Nanobody mutations against CutA

The target is the divalent-cation tolerance protein CutA from Actinomycetota: MTDACVVLTTFENRDQARPVIDALISERLVACVQMMDIESSYTWQGVVEHEPEVLVLIKTTTVVYPMLEKRLAELHPYDVPEILQIPVASGSRAYLAWMAENTR

The starting nanobody, numbered sequentially along its chain: QVQLVESGGGLVQAGGSLRLSCAASGSTSGIVSEGWYRQAPGKQRELVATILNTGLTNYADSVKGRFTISRDNAKNTVYLQMNSLKPEDTAVYYCRHGVSYGGPARAYWGQGTQVTVSS

In silico complex, binder last:
Amino acid sequence: MTDACVVLTTFENRDQARPVIDALISERLVACVQMMDIESSYTWQGVVEHEPEVLVLIKTTTVVYPMLEKRLAELHPYDVPEILQIPVASGSRAYLAWMAENTR
Amino acid sequence: QVQLVESGGGLVQAGGSLRLSCAASGSTSGIVSEGWYRQAPGKQRELVATILNTGLTNYADSVKGRFTISRDNAKNTVYLQMNSLKPEDTAVYYCRHGVSYGGPARAYWGQGTQVTVSS
Repeated sequence: MTDACVVLTTFENRDQARPVIDALISERLVACVQMMDIESSYTWQGVVEHEPEVLVLIKTTTVVYPMLEKRLAELHPYDVPEILQIPVASGSRAYLAWMAENTR
Repeated sequence: QVQLVESGGGLVQAGGSLRLSCAASGSTSGIVSEGWYRQAPGKQRELVATILNTGLTNYADSVKGRFTISRDNAKNTVYLQMNSLKPEDTAVYYCRHGVSYGGPARAYWGQGTQVTVSS
């Protein structure tokens, strides 16, 4: 196991995501953030719904994660936002070092 | 259900100001984001400004420093103060709200209000 993790969260769209992402980067809680357009499927009022969203992949460290989780919950507009930590089993040495250098 | 009504559009000379309003009615407790988009003829709809229920704001680069988004929670109304208007700001302005009740948010749109900036 490395000291790195990827944190998953989602937003309604890129316009909603951007101010939250900018705040997290400026506070040095994340090394970088990647976004992709997705379709989320879920049950709403007994009907399966399909809605566009943005999946956000946050690169940070295990040491920083507790602060990131708290801050993301404070800044995220959703009542119950997706915040899932995925530990990184291995990665290139240079990239892992870069992640550590760019978080707290 | 959320219903959105825009007002405040009109004709204004370049350099002038307008304030747009978007009043929300219905089930407003799930609003997570509020914002303004605009569409000029023959162009794609583009972001102007958004404000999250957490207070964070985002602006298109073309309007930064000239436009200000704000919210009056007591009136369930979001405003767009548009200063130093340019002919390039001419468009139909749409209010948009993102609404979530525990799942992914859904978009609700107003019917639009015309802003015309004459040179």

All structures and outcomes here come from computation, and none has been measured.

1. What does tyrosine in place of the binder's Gly98, in CDR3, do to a starting design that has no reliable placement on CutA? Prediction: binding is impaired. The mutant cannot be placed reliably either, so contacts offer no explanation.

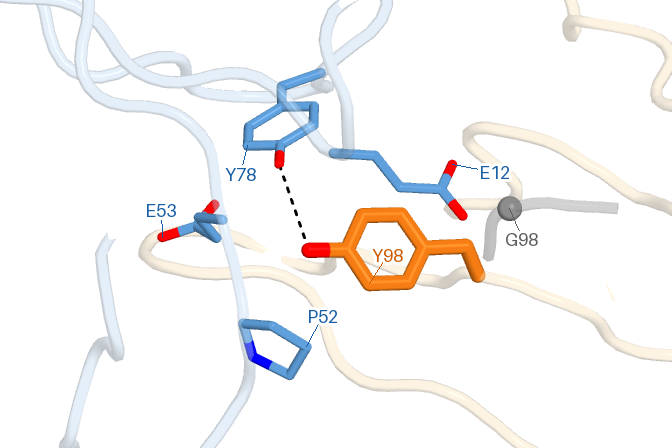
Tyrosine in place of Gly98 near target Glu12, Glu53 and Tyr78, with the old side chain gray, the new orange and target residues blue. In every panel, a dashed line is a polar contact in that particular model; the text goes by what most predictions agree on, which may be fewer bonds.

2. What about proline in place of Leu56 in CDR2, with serine in place of Arg96 and arginine in place of Tyr101 in CDR3, none of which has established contacts? Prediction: a loss. The pose remains uncertain, and no single mutation can be blamed.

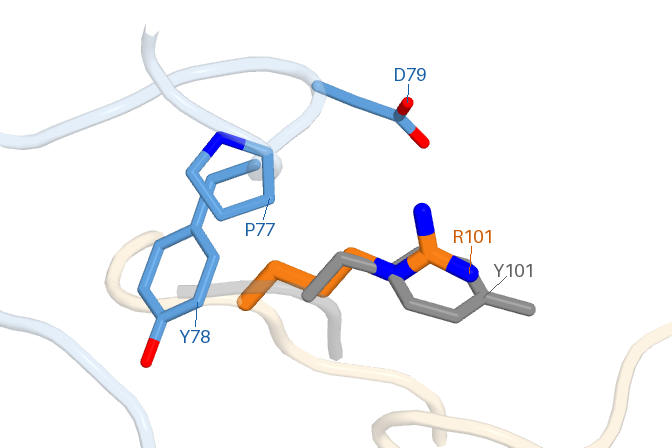
Arginine in place of Tyr101 near target Pro77, Tyr78 and Asp79, with the old binder laid onto the new pose.

3. How does the starting design respond to isoleucine in place of Thr50, a CDR2 residue with no known partner? Prediction: a large gain, and this mutant becomes the working design. The binder now adopts a credible pose, with Ile50 against the target's helical Asp15. A larger, nonpolar side chain may seat CDR2 better on that helix.

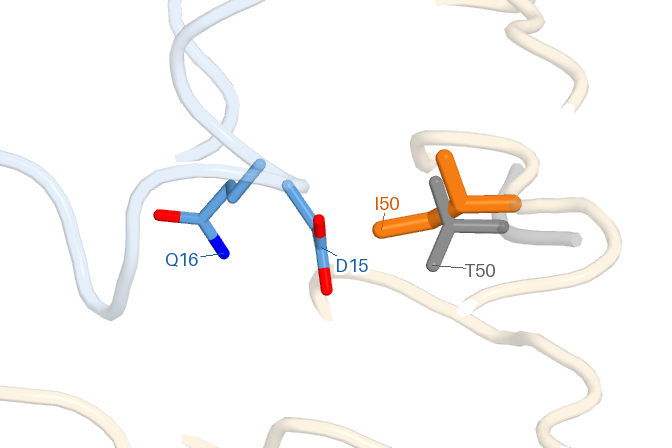
Isoleucine in place of Thr50, with target Asp15 and Gln16.

4. Binder Val32 in CDR1 rests on target Pro77 and Tyr78, Asn53 in CDR2 touches Pro77 and hydrogen-bonds to its backbone, and Gly103 in CDR3 grazes Tyr42 and Tyr78. What happens with arginine, aspartate and phenylalanine in their respective places? Prediction: binding is greatly impaired, and the pose becomes unreliable. Charges may suit this ring-lined patch poorly, and aspartate cannot donate asparagine's hydrogen bond, but the three effects cannot be separated.

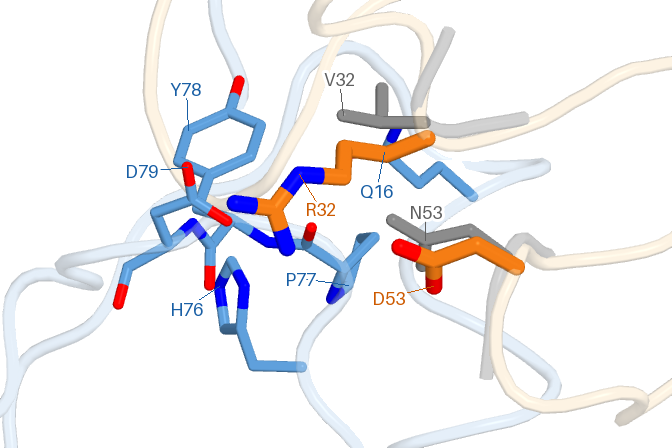
Arginine in place of Val32 and aspartate in place of Asn53 near target Pro77 and Tyr78, with the mutant laid onto the earlier pose.

5. Binder Arg96 forms a salt bridge with Glu12 in a target loop. What does methionine in its place do? Prediction: a large loss. Met96 finds no lasting partner, and although binder Asn58 gains contact with target Arg18, binder Val32 and Ala105 lose their hold on Tyr78. Methionine offers length without charge, which probably serves this acidic site poorly.

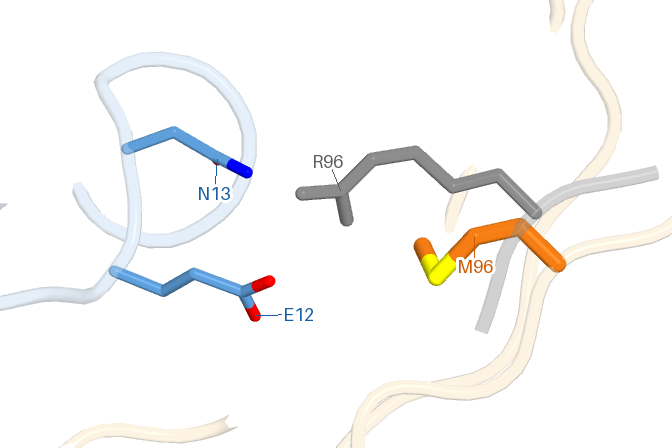
Methionine in place of Arg96, with target Glu12 and Asn13.

6. In the working design, Gly98 just brushes target Glu12. How does tyrosine in its place fare here? Prediction: essentially no change, and the mutation is not kept. Tyr98 lies against Glu12 and hydrogen-bonds to Asn13, while binder Pro104 reaches target Trp44 and Glu49. The Arg96 salt bridge and the contact between binder Tyr101 and Trp44 are among the losses, so the trade may simply be even.

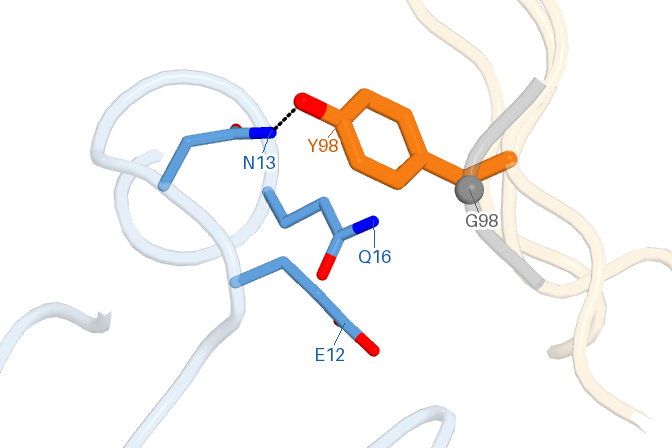
Tyrosine in place of Gly98, with target Glu12, Asn13 and Gln16.

7. Binder Tyr101 leans on Trp44 in a target strand. What follows from arginine in its place? Prediction: binding stays about level, and the working design retains tyrosine. Arg101 also contacts Trp44, perhaps because its long chain and flat charged tip can cover a ring much as tyrosine does.

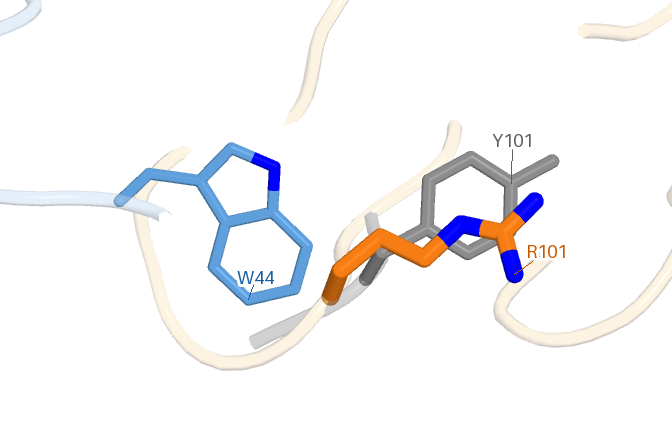
Arginine in place of Tyr101, with target Trp44.

8. What comes of glycine in place of Ser33, glycine in place of Thr54 and alanine in place of Tyr101? Ser33 in CDR1 skims target Glu12 and Gln16, Thr54 in CDR2 touches Leu75 and hydrogen-bonds to its backbone, and Tyr101 meets Trp44. Prediction: a large loss, leaving no trustworthy pose. Trimming a side chain in every CDR at once probably removes too much contact.

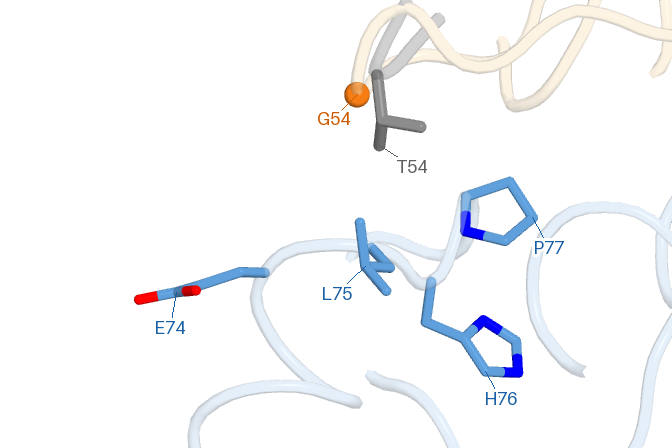
Glycine in place of Thr54, with target Glu74, Leu75, His76 and Pro77.

9. Binder Ile50 contacts target Asp15, Asn58 in CDR2 contacts Pro19, and Arg96 pairs with Glu12. What if valine, threonine and serine take their respective places? Prediction: binding is severely impaired, and the binder can no longer be placed with confidence. Removing Arg96 was already costly alone, though the shorter CDR2 side chains may contribute.

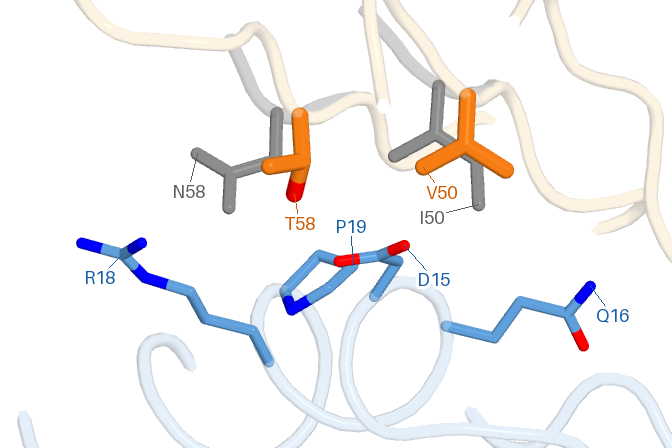
Threonine in place of Asn58 and valine in place of Ile50, with target Asp15, Gln16, Arg18 and Pro19.

10. What does isoleucine in place of Thr54 do, given that the threonine both touches target Leu75 and bonds to its backbone? Prediction: a loss. Ile54 still meets Leu75 but has no hydroxyl for the hydrogen bond. Binder Leu56 also slips off Leu75, and binder Arg106 loses its salt bridge to Glu51. The hydroxyl likely helps hold CDR2 at this helix end.

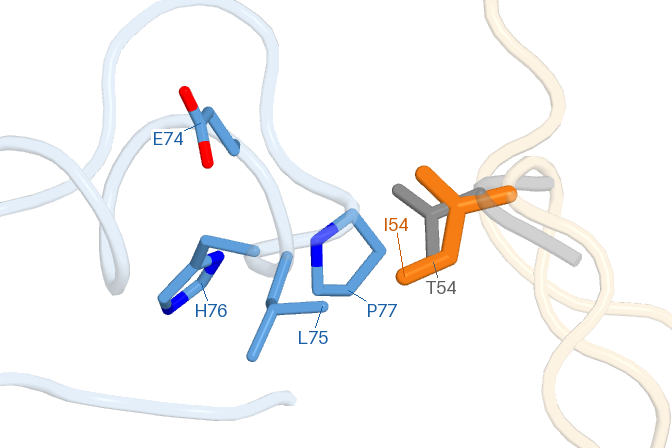
Isoleucine in place of Thr54, with target Leu75 and its neighbors Glu74, His76 and Pro77.

11. What is the effect of isoleucine in place of Val32, lysine in place of Glu34 and glycine in place of Ala105? Val32 sits on target Pro77 and Tyr78, and Glu34 in CDR1 has no steady partner. Ala105 in CDR3 touches Glu12 and Tyr78, bonding to the latter through its own backbone. Prediction: binding improves, and all three enter the working design. Ile32 keeps both contacts, Gly105 keeps the hydrogen bond, and Lys34 remains unpaired. Fuller packing or a better charge match to this acidic surface might help, but the contacts do not settle it.

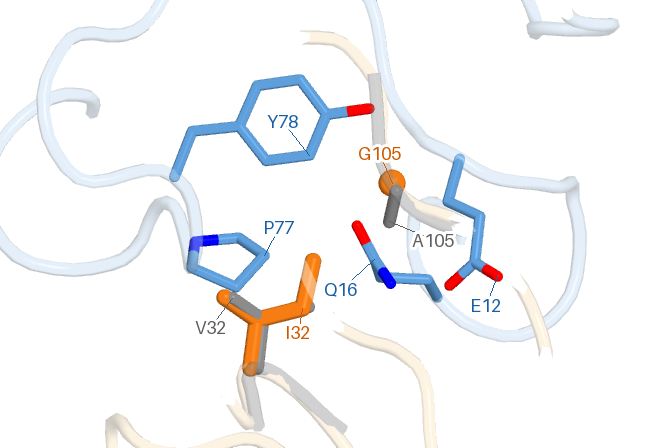
Isoleucine in place of Val32 and glycine in place of Ala105, with target Glu12, Gln16, Pro77 and Tyr78.

12. Binder Pro104 in CDR3 lies against Tyr42, Glu51 and Glu53 on the target's strands. What does phenylalanine in its place bring? Prediction: a gain, carried into the working design. Phe104 covers Ser40 and Tyr42. Elsewhere, binder framework residue Tyr37 gains a hydrogen bond to Asn13, and binder Asn58 bonds to the Asp15 backbone and touches Arg18. An aromatic ring probably suits the Tyr42 surface, and losing proline's rigidity may let the binder settle better.

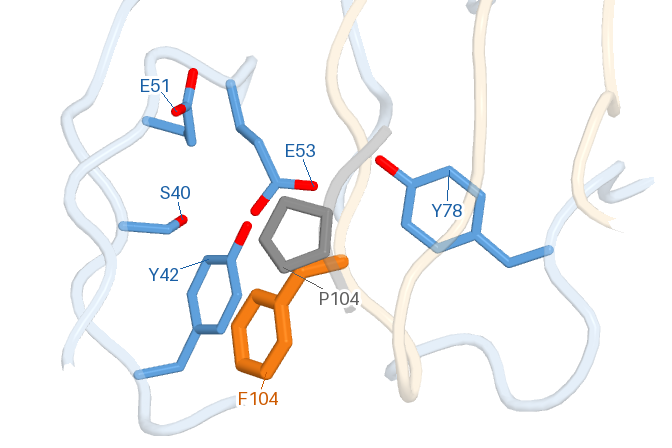
Phenylalanine in place of Pro104, with target Ser40, Tyr42, Glu51 and Glu53.

13. Binder Ile50 now meets target Asp15 and Gln16, Tyr101 meets Trp44, and the Gly105 backbone bonds to Glu53 and Tyr78. How do valine, phenylalanine and tyrosine perform in their respective places? Prediction: together they impair binding. Tyr105 touches Glu12, Glu51, Glu53 and Tyr78 and forms hydrogen bonds with Tyr42 and Pro52. However, Val50 and Phe101 make only faint contact, binder Tyr37 leaves Asn13 and Asp15, and binder Leu52 leaves Pro19. The new CDR3 contacts may come at the expense of the grip on the helix.

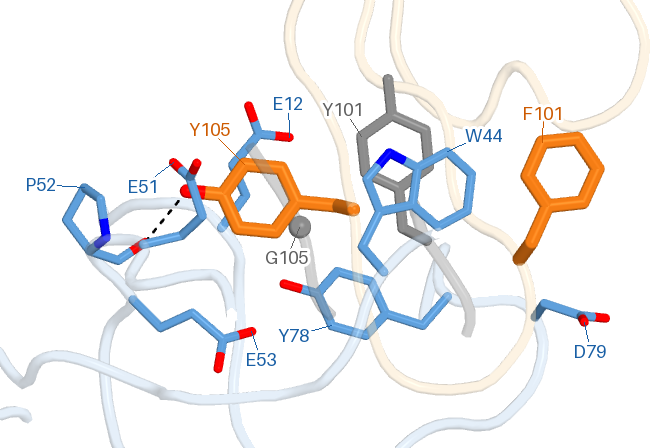
Tyrosine in place of Gly105 and phenylalanine in place of Tyr101, with target Trp44, Glu51, Glu53 and Tyr78.

14. Ser100 in the binder's CDR3 lightly touches target Tyr78 and Asp79. What happens with tyrosine in its place? Prediction: a loss. Tyr100 presses more fully against both, but the hydrogen bonds from binder Tyr37 to Asn13 and from binder Asn58 to Asp15 disappear. The added bulk may shift the binder away from these distant partners.

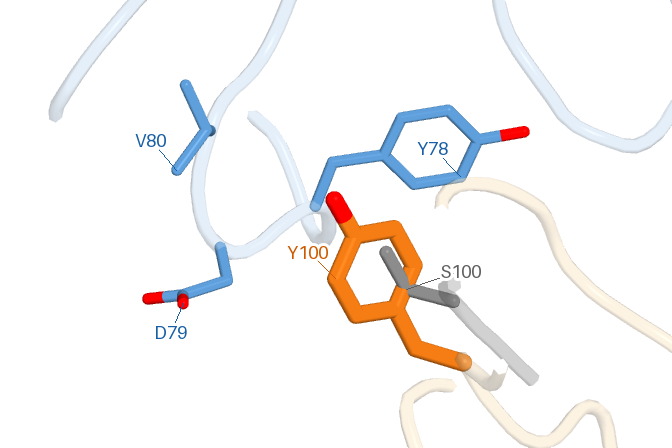
Tyrosine in place of Ser100, with target Tyr78, Asp79 and Val80.

15. What about serine in place of Asn53, aspartate in place of Arg96 and tyrosine in place of Gly102? Asn53 holds target Pro77, Arg96 pairs with Glu12, and Gly102 in CDR3 has no regular contact. Prediction: a large loss. Ser53 preserves the bond to the Pro77 backbone and Tyr102 reaches Val80, but Asp96 puts a negative charge beside Glu12. Repulsion is a likely contributor, although this mutant does not isolate it.

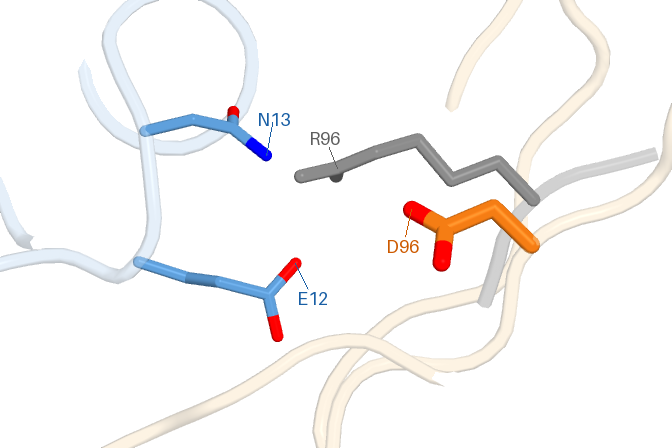
Aspartate in place of Arg96, with target Glu12 and Asn13.

16. Binder Ile32 rests on target Pro77 and Tyr78, while in CDR3 Arg106 forms salt bridges with Glu49 and Glu51, and Ala107 grazes Glu12. What do tryptophan, asparagine and phenylalanine do in their respective places? Prediction: binding is heavily impaired, with no dependable pose. Lost charge pairing, crowding by the two large rings, or both could be responsible.

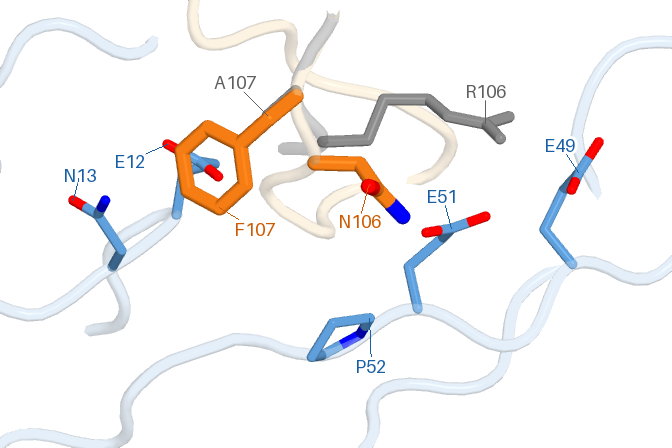
Asparagine in place of Arg106 and phenylalanine in place of Ala107 near target Glu12, Glu49 and Glu51, with the mutant laid onto the earlier pose.

17. What results from lysine in place of Asn58, tyrosine in place of Ser100 and asparagine in place of Arg106? Asn58 engages target Asp15, Arg18 and Pro19, Ser100 skims Tyr78 and Asp79, and Arg106 pairs with Glu49 and Glu51. Prediction: a large loss, and the placement turns uncertain. Tyr100 was unfavorable alone, and removing the salt bridges or bringing lysine near Arg18 may add to the cost.

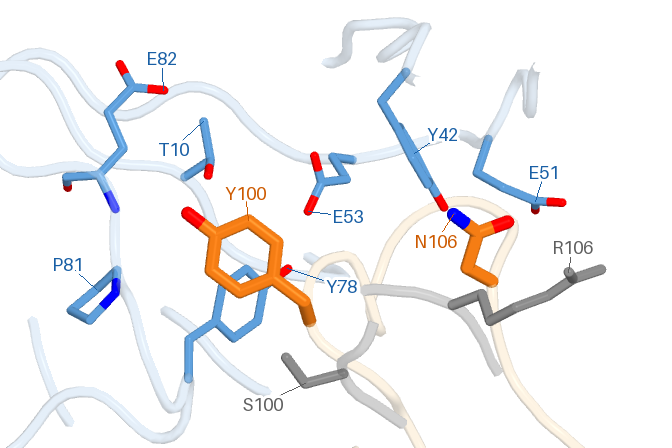
Asparagine in place of Arg106 and tyrosine in place of Ser100 near target Tyr42, Glu51, Glu53 and Tyr78, with the mutant laid onto the earlier pose.

The best design is mutant 12, which carries Ile32, Lys34, Ile50, Phe104 and Gly105 and is predicted to bind far better than the start: QVQLVESGGGLVQAGGSLRLSCAASGSTSGIISKGWYRQAPGKQRELVAIILNTGLTNYADSVKGRFTISRDNAKNTVYLQMNSLKPEDTAVYYCRHGVSYGGFGRAYWGQGTQVTVSS

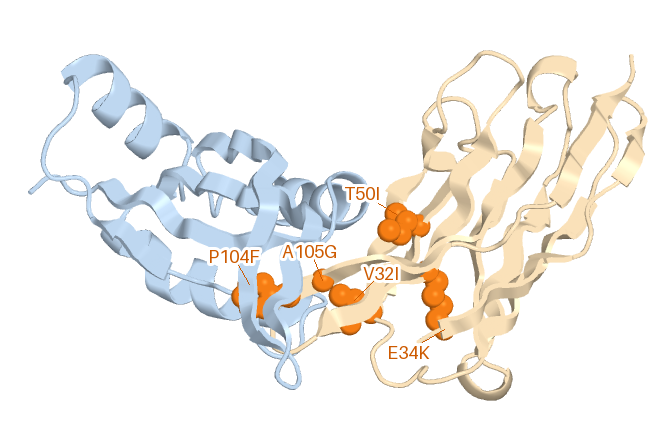
The final complex, with the target pale blue, the binder pale orange and the side chains that differ from the start as orange spheres.

What does CutA want from a binder? The predictions favor nonpolar side chains along the target helix from Asp15 to Val20, supplied by binder Leu47, Leu52, Leu56 and Ile50, the position that brought the largest gain. Binder Ser33, Tyr37 and Asn58 add hydrogen bonds there. At the target stretch from Leu75 to Tyr78, they favor a medium aliphatic residue at binder position 32 and small hydrogen-bond donors at 53 and 54.

In CDR3, the predictions favor arginine at 96 for target Glu12 and probably at 106 for Glu49 and Glu51, phenylalanine at 104 for Tyr42, and tyrosine or arginine at 101 for Trp44. They argue against removing either native arginine, giving up the Thr54 hydroxyl, or adding bulk at 100 and possibly 105, where new local contacts come with lost hydrogen bonds elsewhere.